The target is a Crp/Fnr family transcriptional regulator, one of a widespread group of bacterial DNA-binding proteins.

Target sequence: MTHTASPRSTGSEPQRPWPRGTLLAKLPPASRTRLMELGSQRVYEHGEVLLYEQERSTHVVLLLGGFAKVTSNLGDGRVALLGIRMAGDTVGEMAALDGSPRAATVTACGRLLVRTIPREEFIALLRDLPDVNINVSGVISRRLRWANRRRVDFYGYPTRVRLARILVDLAATYGHAADEGIVFDIELTQDELGAMAGADADTAGRELRKLKSDGLIGTGYRRTAILDLKALRAMARLADGGHAG

The binder is a nanobody (VHH) of 126 residues, starting from: QVQLVESGGGLVQPGGSLRLSCAASGFTFESFYSAIIGWFRQAPGQGLEAVAAINSNSGHIYYADSVKGRFTISRDNSKNTLYLQMNSLRAEDTAVYYCAAFGYDDEDDDELKLYWGQGTLVTVSS

Folding the sequences together gives this model.
């Protein structure tokens, strides 16, 4: 019959698993439970800052629901978007690990549920459970590779291609299928996307408007849609794997 | 190396059922970060239409309005296979059905992938 031979074989679960590629998804269940028991729970509202750049605090924040933006000030009032973090991942772990000031500002993007974990509890867990330590290192490594790809793209591609590459990456990482295409529910301004691509606001704005007018992307309240993934990938100069139908 | 191979298509009368399968090789659905693992179709003279998809990161399942309540997407990670159960088939469901995966492979974080199958023909006709 059913049941024990095919555990969790349905395609629909009442509770969602942690997003793949996040720390919580990669941890064994026992280690995940240990990490999720640390510290105390807190909710941040949209726009609230979790961590300020250059702050000397050392706690770690584990994201349980929602998104956060990682930014750095440019010194002239503009803000560079360095990355996005989602539920299942940590922020602030580098300060806990190496004692340095916060490398960036972290801000809630929508309502954000977290656990705030004192440094001492976090470090103790890493010592107790080497698999947690290995997976935290893996998260840092993936973030470094992502940042390096952005740097290489800046050297190798014009702004339109860089923007397309970022949009496809965001869709692959944070998106889901919907009637209009692939949608991700993260509010990103033209300036933020431009800064992520290493472009000034005017250039980024012009190129994004062209992508919209060509029917490749759409924007709405706190969401972005990829309307034509194949065309956007071609603009991003991304090779297709396997066979195209 | 990488292949998506669809099977289970064929001729069926209106109101009938078919189950499509998509076997993956060269990667595993379980290790694949994806915004889309799913089924697309192209009817004669029409563009490509998304039918049903799983976001393997969140578990969110999408169905096109035209198939809701009639089609069910599922996957079996132990067999590395994606399925589409198609019930109450209509003439309008006649199309070539393609399996696709879009995302990152956990084993190769540096390269964004879009994989497509060769397609399987479904004909709904009396």
């Amino acid at each position: 019959m059913t049941h024990t031979a095919s555990p969790r074989s349905t395609g629909s679960e009442p509770q969602r698993p942690w997003p793949r590629g996040t720390l919580l998804a990669k941890l064994p269940p026992a280690s995940r439970t240990r990490l999720m028991e640390l510290g105390s729970q807190r909710v941040y509202e949209h726009g609230e800052v979790l961590l300020y750049e250059q702050e000397r605090s050392t706690h770690v924040v584990l994201l349980l629901g929602g998104f956060a933006k990682v930014t750095s000030n440019l010194g002239d009032g503009r803000v560079a978007l360095l990355g996005i973090r989602m539920a299942g991942d940590t922020v602030g772990e580098m300060a806990a690990l190496d004692g340095s000031p916060r490398a960036a500002t972290v801000t809630a993007c929508g309502r954000l549920l977290v656990r705030t974990i004192p440094r001492e509890e976090f470090i103790a867990l890493l010592r107790d459970l080497p698999d947690v330590n290995i997976n935290v290192s893996g998260v840092i490594s993936r973030r470094l590779r992502w940042a390096n790809r952005r740097r290489v793209d800046f050297y190798g591609y014009p702004t339109r291609v860089r923007l397309a590459r970022i949009l496809v990456d965001l869709a692959a990482t944070y998106g889901h299928a919907a009637d209009e295409g692939i949608v991700f529910d993260i509010e990103l301004t033209q300036d933020e996307l431009g800064a992520m691509a290493g472009a000034d606001a005017d250039t980024a704005g012009r190129e994004l408007r062209k992508l919209k007018s060509d029917g490749l992307i759409g924007t709405g309240y706190r969401r972005t849609a990829i309307l034509d993934l194949k065309a956007l990938r071609a603009m991003a100069r991304l090779a297709d794997g396997g066979h195209a139908g | 190396q990488v292949q998506l191979v669809e099977s289970g298509g064929g001729l069926v009368q209106p109101g009938g059922s078919l189950r499509l399968s998509c076997a993956a090789s060269g990667f595993t659905f379980e290790s694949f970060y994806s915004a889309i693992i799913g089924w697309f179709r192209q009817a004669p003279g029409q563009g490509l239409e998304a039918v049903a998809a799983i976001n393997s990161n969140s578990g969110h399942i999408y169905y096109a309005d035209s198939v809701k309540g009639r089609f069910t997407i599922s996957r079996d990670n132990s067999k590395n296979t994606l399925y589409l159960q198609m019930n109450s088939l209509r003439a309008e469901d006649t199309a070539v059905y393609y399996c696709a995966a879009f995302g990152y492979d956990d084993e190769d974080d540096d390269e964004l992938k879009l994989y497509w199958g060769q397609g399987t023909l479904v004909t709904v006709s009396s």

The site centres on a target helix bearing Val168, Ala171 and Ala172, the following loop from Gly175 to Asp179, and nearby Ile182 and Leu229. It also includes Pro19, Gly241 and several basic residues, among them Arg20, Lys26 and Arg233.

All structures here are predicted, and every ranking is computed from their interfaces rather than measured. Each step alters the incumbent, the best design so far. Numbering is sequential along each chain and follows no antibody scheme.

## Step 1: Positions 58 and 111

Q: Binder Ser58 in CDR2 grazes target Arg16 and Pro17, while Glu111 in CDR3 has no steady partner. How does Ser58→Leu with Glu111→Asp fare?

A: It ranks higher and becomes the incumbent. Leu58 rests against target Pro19, and Asp111 makes no lasting contact. The new nonpolar contact is the likelier cause, though neither substitution is tested alone.

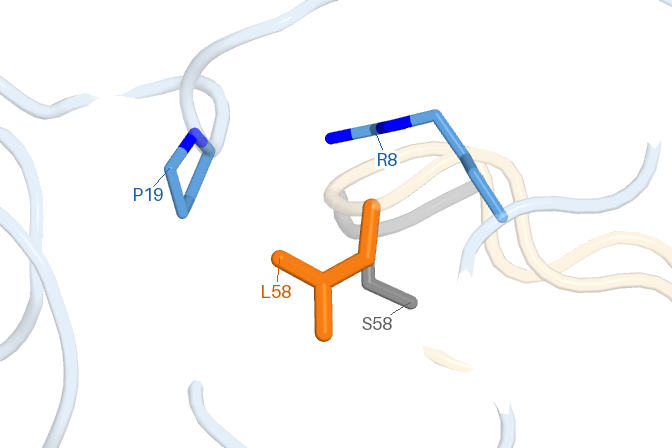
Ser58→Leu is shown near target Arg8 and Pro19, with the old side chain gray, the new one orange and target residues blue. These views use one predicted model apiece and draw its polar contacts as dashes; the text counts only contacts that most of the models share.

## Step 2: Positions 31 and 58

Q: Binder Ser31 in CDR1 brushes target Arg20, and Leu58 lies against target Pro19. What follows from Ser31→Asp with Leu58→Ser?

A: The variant ranks far lower, so the incumbent stays. No reliable binding pose emerges. Giving up the leucine contact may contribute, but the aspartate could also be responsible, despite the opposite charge nearby.

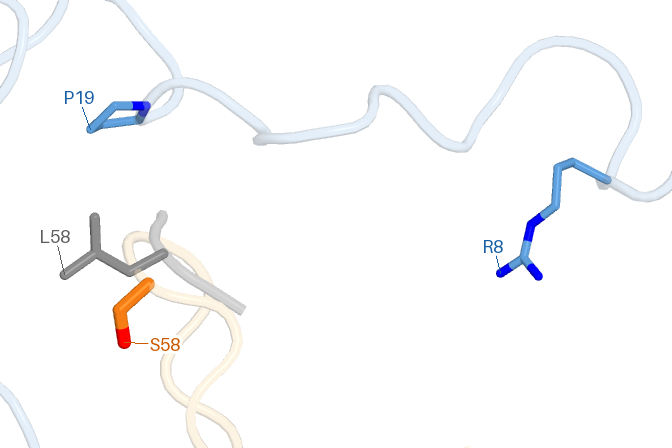
Leu58→Ser is shown with target Arg8 and Pro19.

## Step 3: Positions 31 and 35

Q: In CDR1, Ser31 lightly touches target Arg20 and Ala35 sits against target Gly175. What do Ser31→Trp and Ala35→Thr do together?

A: The pair ranks far lower and is dropped. The nanobody cannot be placed with confidence. Both side chains grow, so crowding between CDR1 and the target is plausible at either position.

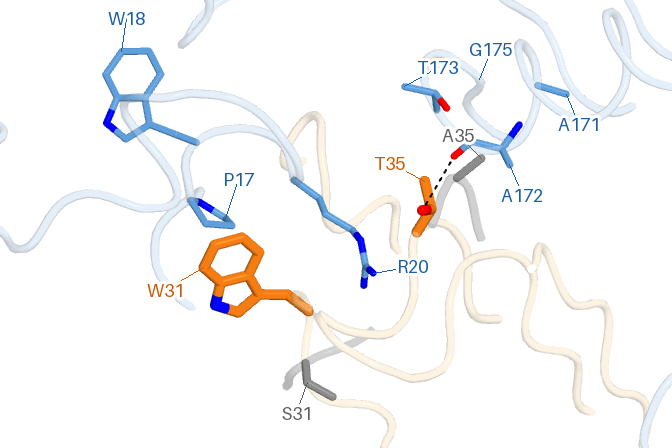
Ser31→Trp and Ala35→Thr appear with target residues including Arg20, Ala172 and Gly175.

## Step 4: Position 62

Q: Tyr62 in CDR2 lies along target Ala177, Ala178 and Asp179, and hydrogen-bonds to that aspartate. Where does Tyr62→Met rank?

A: Far lower, and tyrosine stays. This substitution alone leaves the complex without a dependable pose. Methionine has neither a flat ring to cover the target loop nor a hydroxyl to bond with it, which probably explains the loss.

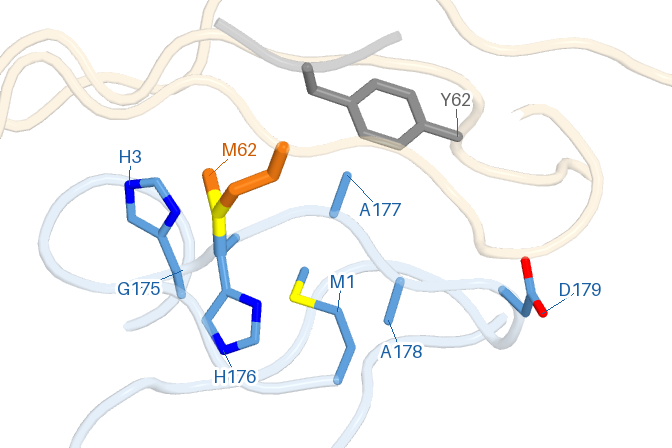
Tyr62→Met is shown beside the target stretch from Gly175 to Asp179.

## Step 5: Position 56

Q: Ser56 in CDR2 only just reaches target Arg20. What is the effect of Ser56→Pro?

A: The design ranks higher, and Pro56 is carried forward. Proline has no steady target contact, but binder Leu58 now meets target Tyr174. Binder Asn57 loses its hydrogen bond to target Thr173, and salt bridges to target Lys26 and Arg145 disappear. These contacts do not readily explain the gain; proline may hold CDR2 in a suitable shape by restricting its backbone.

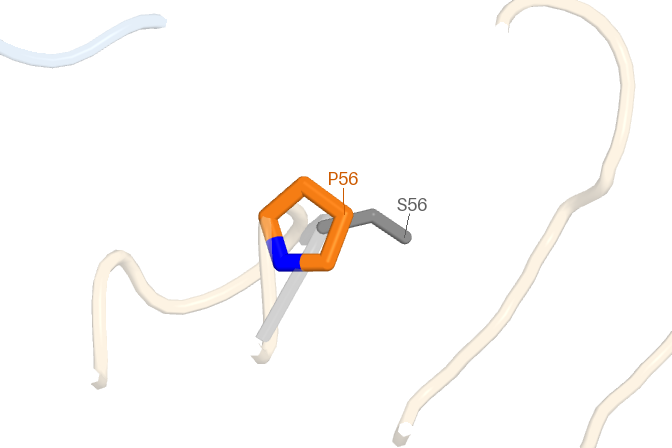
Ser56→Pro is shown with no target residue close enough to draw.

## Step 6: Position 60

Q: His60 in CDR2 leans on target His176. How does His60→Arg compare with the incumbent?

A: It ranks lower and is set aside. Arg60 keeps that contact, adds a hydrogen bond to it and forms a salt bridge with target Asp185. However, the pose shifts, and binder Leu58 leaves target Tyr174. The rearrangement may cost more than the added contacts return.

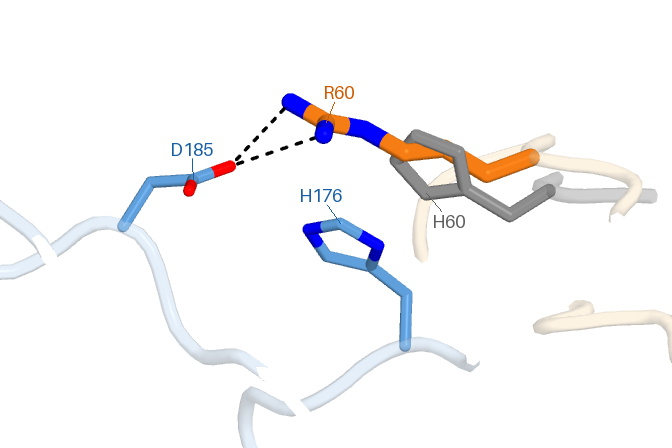
His60→Arg appears with target His176 and Asp185.

## Step 7: Positions 36 and 62

Q: Ile36 in CDR1 contacts target His176, Ala177 and Ile182, while binder Tyr62 covers the target loop and bonds to its Asp179. What happens with Ile36→Arg and Tyr62→Phe?

A: The result ranks far lower, and neither is kept. Arg36 retains only target Ile182; Phe62 still covers the loop but lacks the hydrogen bond. A charge against nonpolar surface, the missing hydroxyl, or both could account for the fall.

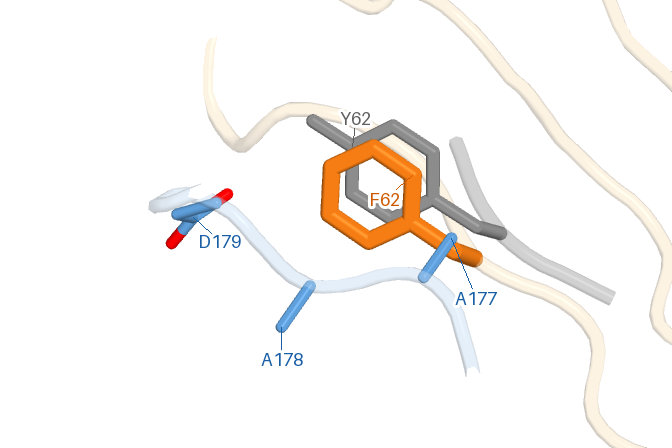
Tyr62→Phe is shown with target Ala177, Ala178 and Asp179.

## Step 8: Positions 58 and 115

Q: Binder Leu58 touches target Tyr174 and makes a backbone hydrogen bond to target Arg16. Tyr115 in CDR3 rests on target Gly241. How do Leu58→Trp and Tyr115→Thr fare?

A: They rank lower, leaving the incumbent in place. Trp58 spreads across target Pro19, Phe67 and Tyr174, while Thr115 scarcely reaches the glycine. Losing the tyrosine's cover may outweigh the broader CDR2 contact, or tryptophan may itself fit awkwardly.

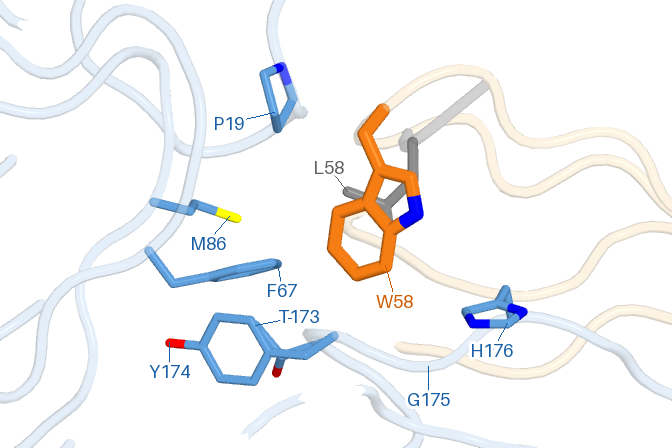
Leu58→Trp appears among target residues including Pro19, Phe67 and Tyr174.

## Step 9: Positions 60 and 113

Q: Binder His60 sits against target His176, and Lys113 in CDR3 grazes target Arg233. What comes of His60→Asn with Lys113→Gln?

A: This variant ranks lower and is not retained. Asn60 still meets the histidine, and Gln113 skims target Arg233 and Gly241, so the contacts offer little explanation. Together with step 6, the result tentatively suggests that histidine suits position 60.

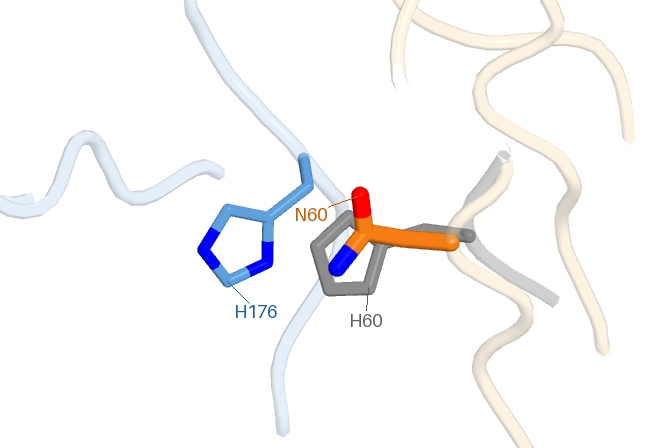
His60→Asn is shown beside target His176.

## Step 10: Positions 34 and 112

Q: Ser34 in CDR1 brushes target Ala172, and Leu112 in CDR3 contacts target Val168 and Asp169. Where does Ser34→Gly with Leu112→Pro rank?

A: Far higher, making it the new incumbent. Gly34 remains a marginal contact. Pro112 nestles against target Val168, Ala172 and Leu238, and its backbone hydrogen-bonds to target Arg233. Binder Asp111 gains a salt bridge with target Arg165, while binder Asn57 trades target Arg20 for Thr173. Proline may shape CDR3 to the nonpolar surface, and glycine may let CDR1 settle, but their contributions are not separated.

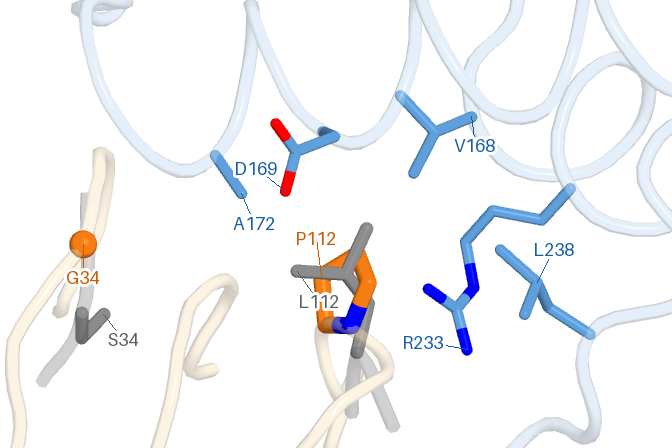
Ser34→Gly and Leu112→Pro appear with target Val168, Asp169, Ala172, Arg233 and Leu238.

## Step 11: Positions 62 and 102

Q: Binder Tyr62 covers target Ala177 and Ala178 and bonds to Asp179. Phe102 in CDR3 spans target Val168, Ala171, Ala172, Ile182 and Leu229. What do Tyr62→Arg and Phe102→Leu bring?

A: The design ranks lower, so both aromatics stay. Arg62 keeps the alanine contacts and forms a salt bridge with the aspartate. Leu102 no longer reaches target Val168 or Ala171, suggesting that it underfills this hydrophobic patch, although the arginine may share the blame.

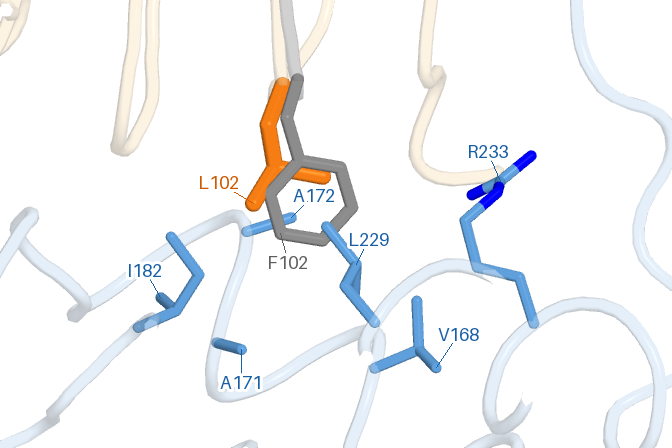
Phe102→Leu is shown with target Val168, Ala171, Ala172, Ile182, Leu229 and Arg233.

## Step 12: Positions 34 and 102

Q: Binder Gly34 lightly touches target Ala172, and Phe102 fills the target's hydrophobic patch. How does Gly34→Ser with Phe102→Leu compare?

A: It ranks lower, and the incumbent holds. Ser34 grazes target Ala172 and Thr173, while Leu102 keeps only target Ala172 and Leu229. Leucine's reduced reach in both this step and the previous one points to position 102, without isolating it.

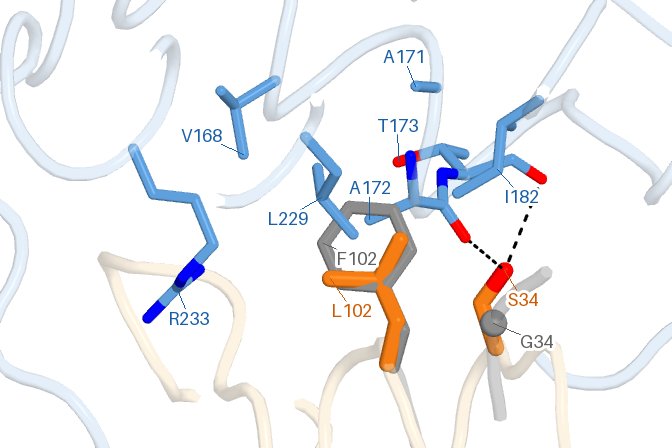
Gly34→Ser and Phe102→Leu appear with target residues including Ala172, Thr173 and Leu229.

## Step 13: Positions 113 and 114

Q: In CDR3, Lys113 skims target Arg233, while Leu114 lies against target Leu229 and Arg233 and shares a backbone hydrogen bond with target Gly241. What follows from Lys113→Thr and Leu114→Phe?

A: The variant ranks about level, and the incumbent is kept. Both new residues reproduce the old contacts, and framework Trp116 gains one with target Lys230. The tolerance probably arises because position 114 stays hydrophobic and its hydrogen bond needs only the backbone.

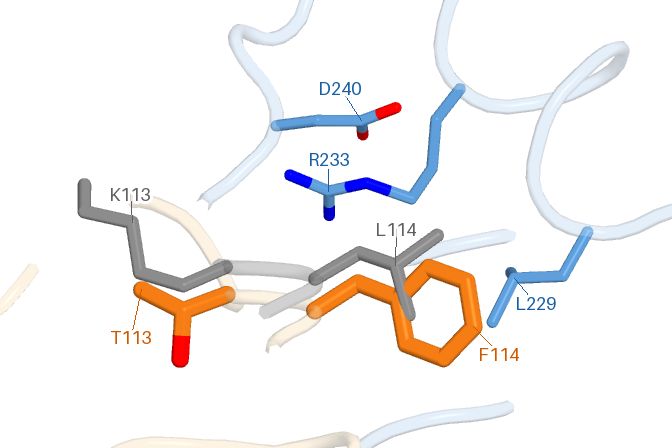
Lys113→Thr and Leu114→Phe are shown with target Leu229, Arg233 and Asp240.

## Step 14: Positions 102 and 115

Q: Binder Phe102 covers the patch around target Ala172 and Ile182, and Tyr115 rests on target Gly241. What is the effect of Phe102→Ala with Tyr115→Val?

A: The pair ranks far lower and is discarded. Ala102 hardly reaches the patch, and Val115 only brushes target Arg233. The pose shifts, adding some contacts at binder Leu114 and Trp116 but losing salt bridges to target Lys26 and Arg165. Removing both rings probably deprives CDR3 of the packing that seats it.

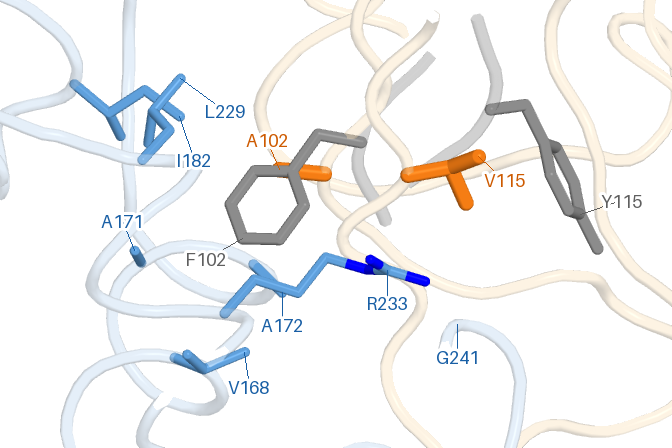
Phe102→Ala and Tyr115→Val appear with target residues including Ala172, Ile182, Arg233 and Gly241.

## The best design

The incumbent from step 10 is best overall. It carries Ser34→Gly, Ser56→Pro, Ser58→Leu, Glu111→Asp and Leu112→Pro, ranks far higher than the start, and has a confidently predicted interface.

Its sequence: QVQLVESGGGLVQPGGSLRLSCAASGFTFESFYGAIIGWFRQAPGQGLEAVAAINPNLGHIYYADSVKGRFTISRDNSKNTLYLQMNSLRAEDTAVYYCAAFGYDDEDDDDPKLYWGQGTLVTVSS

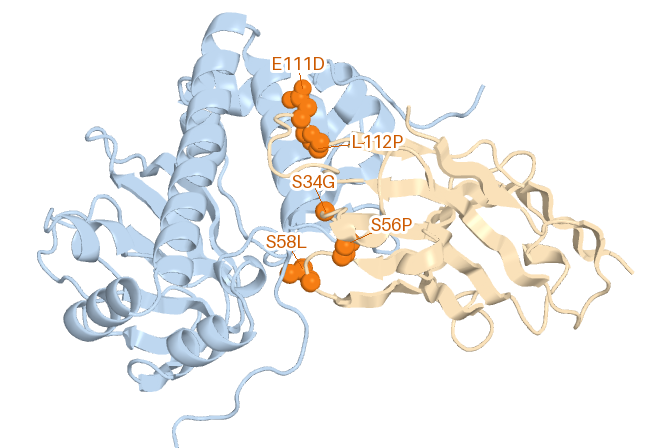
The whole final complex is shown with the target pale blue, the binder pale orange and side chains that differ from the start as orange spheres.

## What this target wants

The predictions favor a large hydrophobic side chain, here phenylalanine, at binder position 102 to span target Val168, Ala171, Ala172, Ile182 and Leu229. Binder Pro112 and either leucine or phenylalanine at 114 extend that nonpolar contact. At position 62 they favor tyrosine, which both covers the target loop and hydrogen-bonds to its Asp179.

Around this core, the preferred binder has Pro56, Leu58 and His60 in CDR2, small residues at 31, 34 and 35, nonpolar Ile36, and Tyr115 against target Gly241. Its acidic Glu107, Asp110 and Asp111 pair with target Lys26, Arg149 and Arg165, respectively. Only positions 56, 60 and 62 are tested singly, so the other preferences are less certain.

The predictions disfavor variants that shrink the aromatics at 62, 102 or 115, or add bulk or charge to CDR1. They also caution against judging by added contacts alone, since a new salt bridge can accompany a shifted pose and a lower rank.